Side-chain variants of a minibinder against CyaY

The target is the iron-sulfur cluster assembly protein CyaY from Ralstonia nicotianae: MPPLTESEFLALADAELGRIERTVERAADEVDADIEIGRVGNVLTLEFDDGSKIIINSQTPMQELWVAARAGGFHFRRNDGRWVDTRSGEELYVALSRYVSQQSEVDVTLVAD

The starting design is a minibinder of 63 residues: MSRLEEIRANAYAEIAKLNPEMREKGEYIAELFYNAVKEEGALTEDEFEAWFESSLRDLRAAQ

Predicted complex (target, then binder):
């Protein structure tokens, strides 16, 4: 597959951050979890009841989404229409479900759209 | 000045070059990353630099 242009990556990353935001909002509402969500520029922040955060941003030079969570720092790259962890190969929403569940202390399942 | 404070100061120098709307966003992001390093341990200093450079690139593109 040809590499993404910077403009193509920016569009895909922006769309993905929006999708994460909507998905977290929906999932938190379904399980009555209190997750405060903020979006400024290319940075998405999830804040949990205990004051901890998950911070997500796009990394244009790497063409990655980076996630900082209690579990650690993780990098996701786009493969065949999906975002996967560059080290483990784990799909983004599977990973985020685990990170969010850990910090919200309830089982939260994130399913994109 | 500590390395963390130097990184923060450099971020603010770049923010000052942005238009007023983007400047406000840049300051929010810089303080978020600063606190993530200083108070929460959620980012390293190297990560602050890399993450902020990408956010700055995004803000410049939005001007």
């Amino acid at each position: 597959m040809p590499p993404l242009t910077e403009s193509e990556f920016l569009a895909l990353a922006d769309a993905e951050l929006g999708r994460i935001e909507r998905t977290v909002e929906r999932a938190a509402d379904e399980v009555d979890a209190d997750i405060e969500i903020g979006r400024v520029g290319n940075v998405l922040t999830l804040e949990f009841d205990d004051g901890s955060k998950i911070i997500i941003n796009s990394q244009t030079p790497m063409q990655e989404l980076w996630v900082a969570a209690r579990a650690g720092g993780f990098h996701f790259r786009r493969n065949d229409g999906r975002w996967v962890d560059t080290r483990s190969g784990e799909e983004l929403y599977v990973a985020l479900s685990r990170y969010v569940s850990q910090q919200s202390e309830v089982d939260v399942t994130l399913v994109a759209d | 000045m500590s390395r963390l404070e130097e990184i923060r100061a450099n971020a603010y120098a770049e923010i000052a070059k942005l238009n007023p709307e983007m400047r406000e966003k840049g300051e929010y992001i810089a303080e978020l990353f600063y606190n993530a390093v200083k108070e929460e341990g959620a980012l390293t200093e190297d990560e602050f630099e890399a993450w902020f450079e990408s956010s700055l690139r995004d803000l410049r593109a939005a001007q």

The site lies mostly on the target's strands, where nonpolar V40, V43, I55, W66 and A68 sit among polar N42, K53, N57 and Q59. The binder meets it with its second and third helices. All structures and effects described here come from computation and not from experiment. Each variant is compared with the reference, the best design so far, which at first is the starting design.

E40D+W51M+D58V is predicted to be favorable for binding. In helix 3, methionine gives up part of the tryptophan's broad footprint but keeps its contact with target W66 and its backbone hydrogen bond to target N57. Valine replaces aspartate against target N42, and in helix 2 the shorter D40 loses the salt bridge to target K53. No single mutation can take the credit, and all three pass into the new reference.

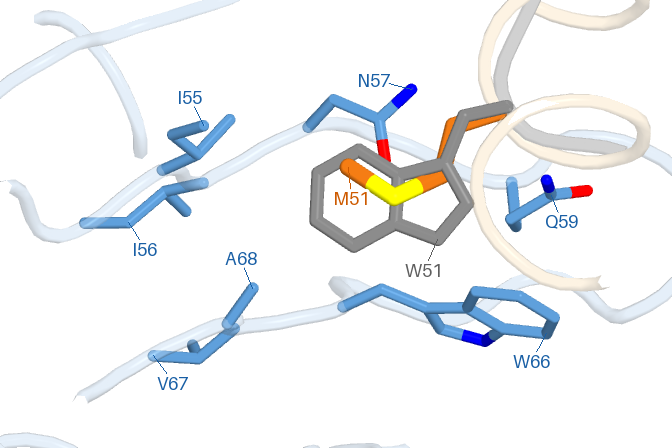
W51M near target I55, N57 and W66, with the old side chain gray, the new one orange and target residues blue. Throughout, dashed lines are the polar contacts of just the one model drawn; only those that persist from model to model count as bonds in the text.

Predicted affinity following A36Y turns out much lower. The helix 2 alanine only grazes target I55, whereas tyrosine lies against target K53, I55 and A68 and hydrogen-bonds to the K53 backbone. However, binder M51 and S54 lose their hydrogen bonds to target N57 and N42, suggesting that the ring fits at the expense of helix 3.

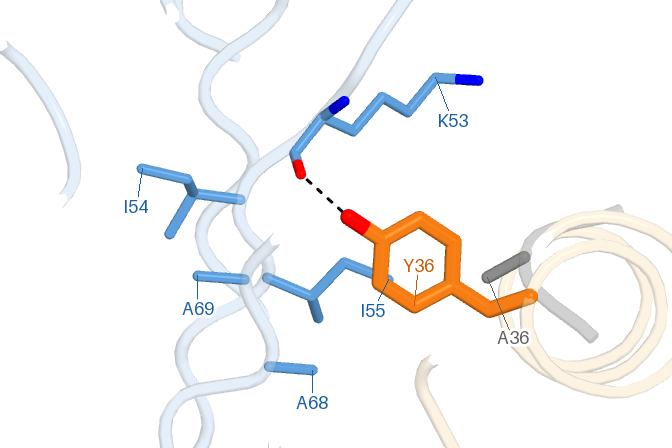
A36Y beside target K53, I55 and A68.

For the I29M+L32Y+R57M variant, the modelled strength of binding shrinks sharply. In the reference, binder I29 covers target V40 and V43, L32 rests on target K53 and I55, and R57 pairs with target E6. The variant cannot be placed reliably on the target, so its contacts offer no explanation.

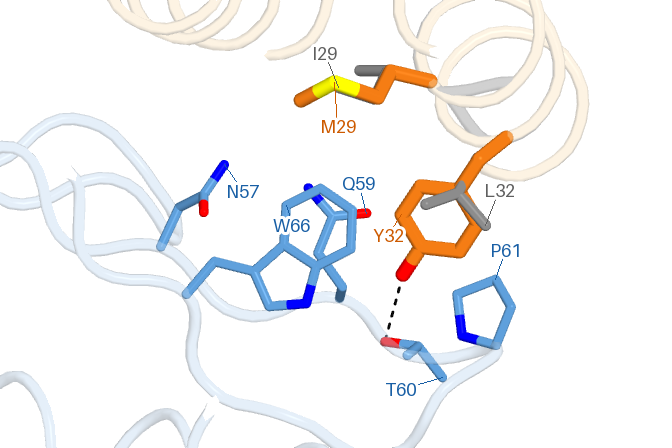
L32Y and I29M, with the old binder laid onto the new pose, near target N57, Q59 and W66.

When introduced into this binder, R57N is predicted to improve binding slightly. The helix 3 arginine forms a salt bridge with target E6, while asparagine finds no lasting partner. The contacts do not explain the gain, although the bridge appears dispensable. R57N joins the reference.

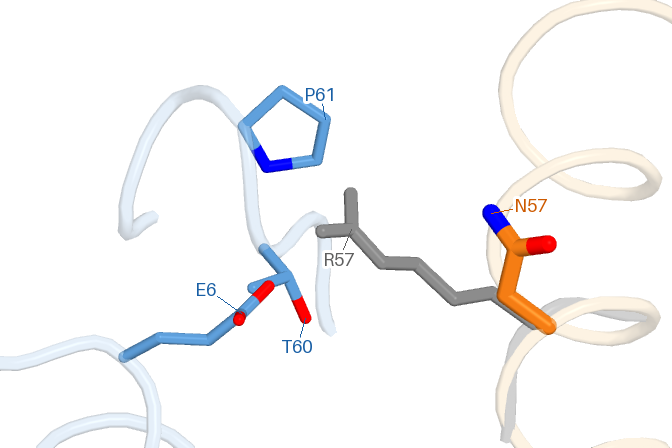
R57N with target E6, T60 and P61.

L43E+A50S+M51E is computed to be strongly unfavorable for binding. In the reference, the loop residue L43 touches target A68, and binder A50 and M51 both lie against target W66. Placing carboxylates on these nonpolar surfaces is plausibly costly, but the variant's pose is too uncertain to confirm it.

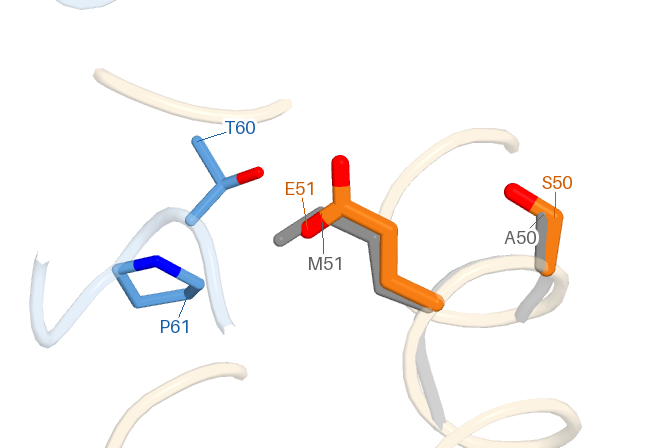
M51E and A50S, with the old binder laid onto the new pose, near target T60 and P61.

Expected affinity following L32Q+A42V+S54L turns out far lower. Glutamine puts a polar group where binder L32 meets target K53 and I55, and leucine removes the S54 hydroxyl, a partner for target N42 and the S58 backbone. Binder A42 had only brushed target A68 and A69. No dependable pose emerges, and the loss cannot be assigned to any one mutation.

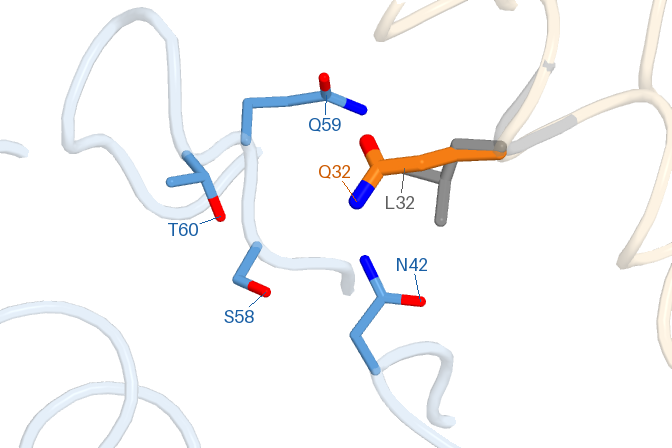
L32Q, with the old binder laid onto the new pose, near target N42, S58 and Q59.

For the Y28K variant, the predicted strength of binding grows. Lysine lies against target V40 from helix 2, as tyrosine does, presumably through its methylene groups. Elsewhere, binder D40 gains a salt bridge to target K53, L32 shifts from target I55 to T45, and L43 from target A68 to I55. The benefit may come from this resettling. Y28K is carried forward.

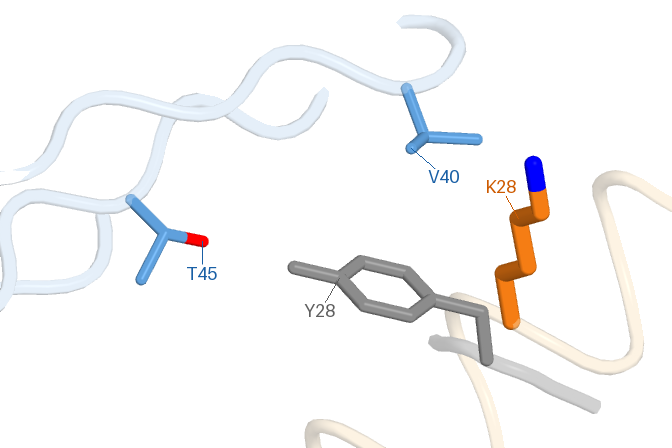
Y28K beside target V40 and T45.

Introduced into this reference, S55N greatly impairs modelled binding. The helix 3 serine hydrogen-bonds to target N42, whereas the longer asparagine bonds to target N57. Binder K28 also leaves target V40, and the D40 salt bridge opens. The new hydrogen bond seems to come with a less suitable seating of the helices.

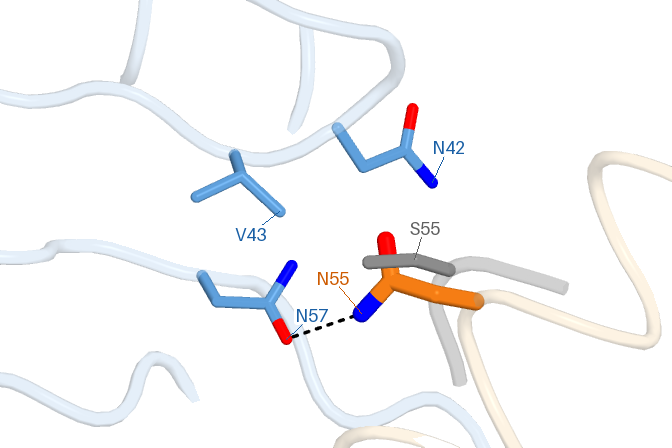
S55N among target N42, V43 and N57.

K25Y+M51S+V58L is predicted to be highly unfavorable for binding. Binder Y25 and L58 keep their predecessors' contacts with target V40 and N42, respectively. Serine hydrogen-bonds to target Q59 but gives up methionine's packing against target I55, N57 and W66. That loss is a possible cause, though it is not tested alone.

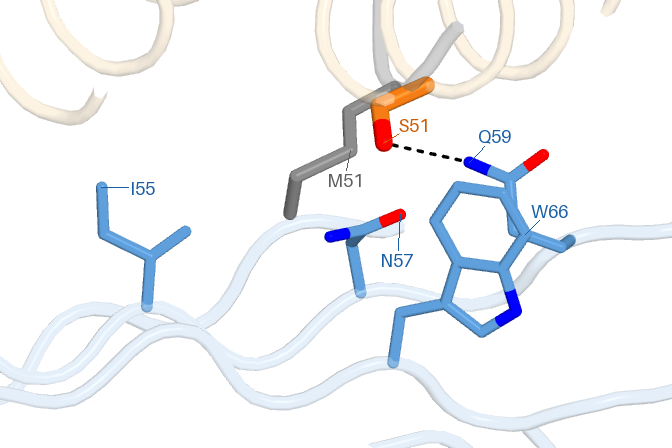
M51S with target I55, N57, Q59 and W66.

Computed affinity following L43V turns out much lower. Leucine reaches from the binder's loop to target I55, while valine only skims target A68. Binder M51 also loses target I55, and the D40 salt bridge breaks. The shorter, beta-branched side chain probably lacks the reach this position needs.

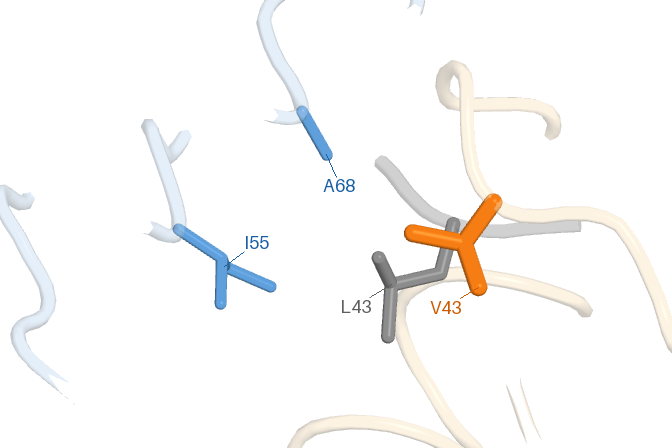
L43V near target I55 and A68.

For the I29W variant, the expected strength of binding shrinks greatly. Tryptophan contacts target V40 and V43 just as isoleucine does, but binder K28, D40 and L43 lose their respective contacts with target V40, K53 and I55. The bulky indole may displace helix 2 without finding any new partner itself.

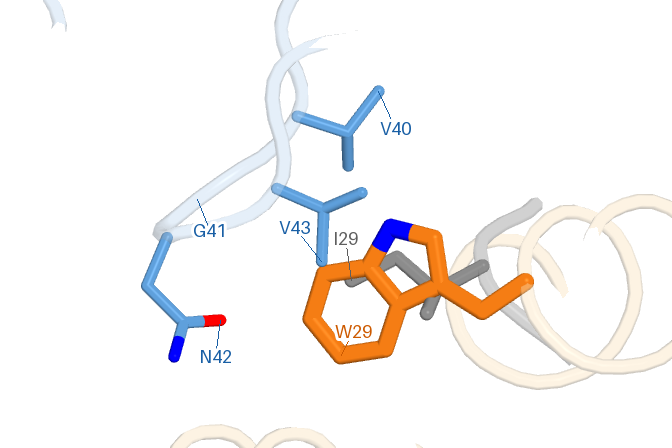
I29W beside target V40 and V43.

When introduced into the binder's loop, L43M is predicted to impair binding. Methionine keeps leucine's contact with target I55 and adds A68, yet binder M51 loses target I55 and S54 no longer rests on target Q59. The penalty is smaller than with valine, which suggests that reach matters and that leucine's shape does too.

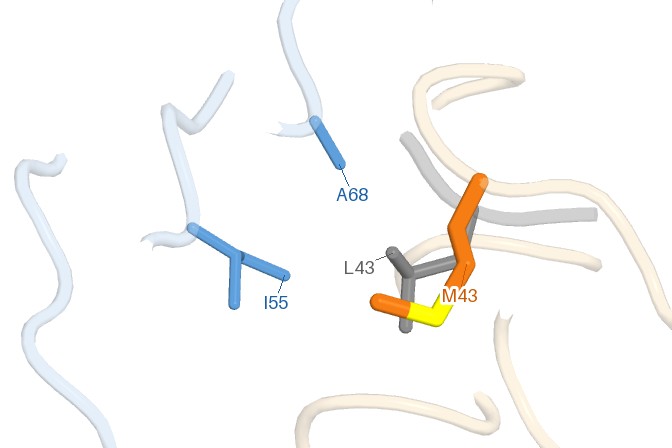
L43M near target I55 and A68.

A42I is computed to be strongly favorable for binding. The loop alanine hardly reaches target K53 and A68, whereas isoleucine nestles against target K53, I55, A68 and A69. Neighboring binder L43 moves from target I55 to A68, and binder L32 regains I55. The larger side chain appears to fill an underused nonpolar patch, outweighing the contacts that binder K28 and M51 lose with target V40 and I55. This variant becomes the reference.

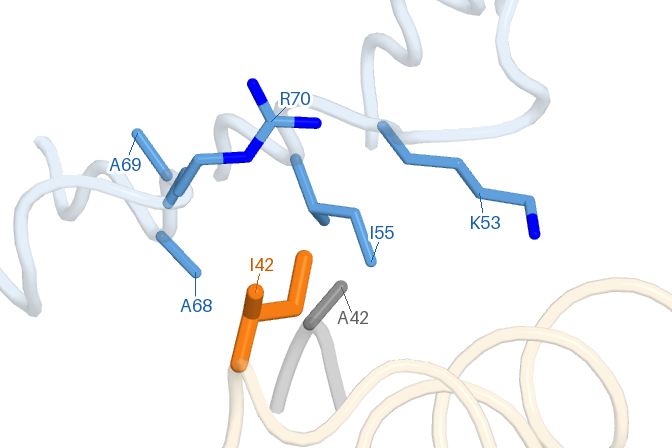
A42I among target K53, I55, A68 and A69.

Predicted affinity following M51T turns out essentially unchanged. Threonine trades methionine's packing against target N57 and W66 for a hydrogen bond to that asparagine. Binder E47 takes up contact with target W66, and binder S54 bonds to target T60 in place of N42. These exchanges seem to balance, and the reference keeps methionine.

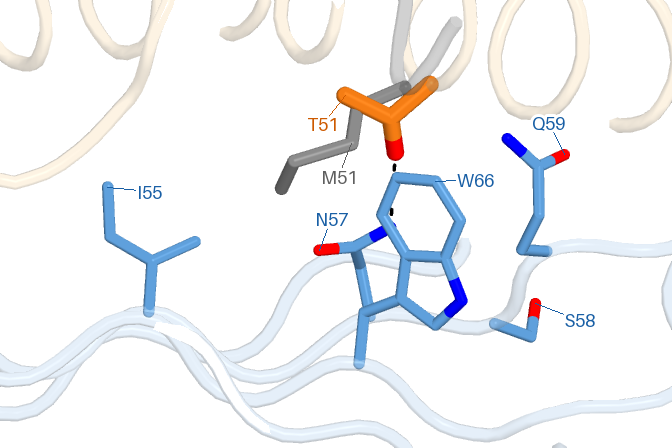
M51T with target N57, Q59 and W66.

For the E21D+D40E+A50M variant, the modelled strength of binding shrinks. Binder position 21 has no stable target contact with either side chain. E40 keeps the salt bridge to target K53 and adds packing there, while M50 retains alanine's contact with target W66 and its backbone hydrogen bond to target Q59. Binder I42 and S54 lose their packing against target K53 and Q59, so the longer side chains may crowd their neighbors, though neither is tested alone.

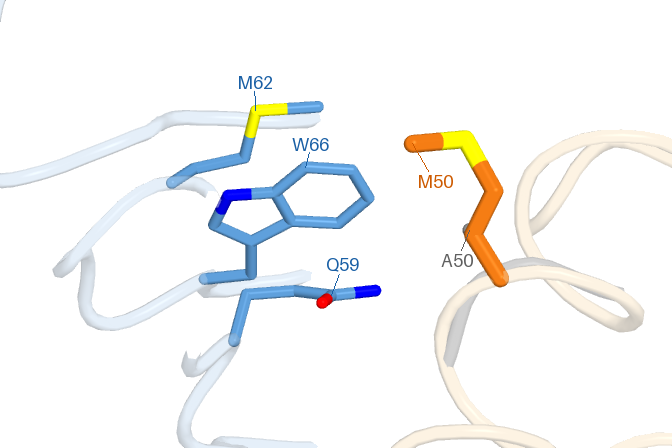
A50M beside target Q59, M62 and W66.

The best design overall carries Y28K+E40D+A42I+W51M+R57N+D58V. Its interface is modelled with confidence, and it is predicted to bind far better than the starting design. Its sequence is: MSRLEEIRANAYAEIAKLNPEMREKGEKIAELFYNAVKEDGILTEDEFEAMFESSLNVLRAAQ

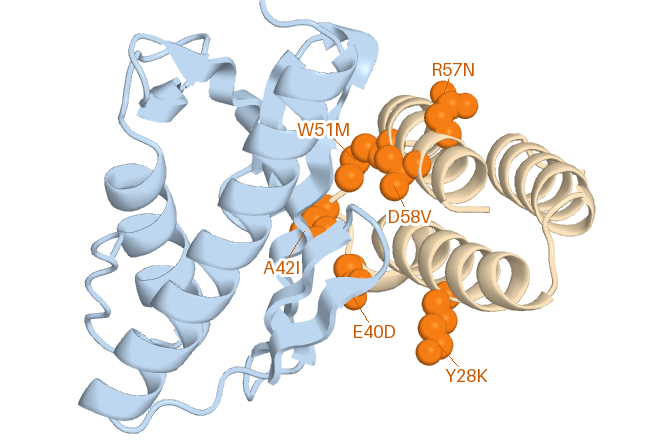
The final complex, with the target pale blue, the binder pale orange and the side chains that differ from the start as orange spheres.

Against this target, the predictions favor medium-sized nonpolar side chains fitted closely to the strands. In the binder's loop, isoleucine at 42 covers the patch formed by target K53, I55, A68 and A69, and leucine suits position 43 better than valine or methionine. In helix 2, I29 and F33 cover target V43, K25 and I29 meet target V40, and L32 lies on target K53 and I55. An acid at binder position 40 pairs with target K53, and lysine is preferred to tyrosine at 28.

In helix 3, the favored design keeps small serines at 54 and 55 for hydrogen bonds to target N42, with V58 alongside and A50 against target W66. Position 51 accepts methionine or threonine, and position 57 needs no salt bridge. The predictions argue against large aromatics at binder positions 29 and 36, asparagine at 55 and, less certainly, acids at 43 and 51. A new contact is seldom favored here if it merely unseats those around it.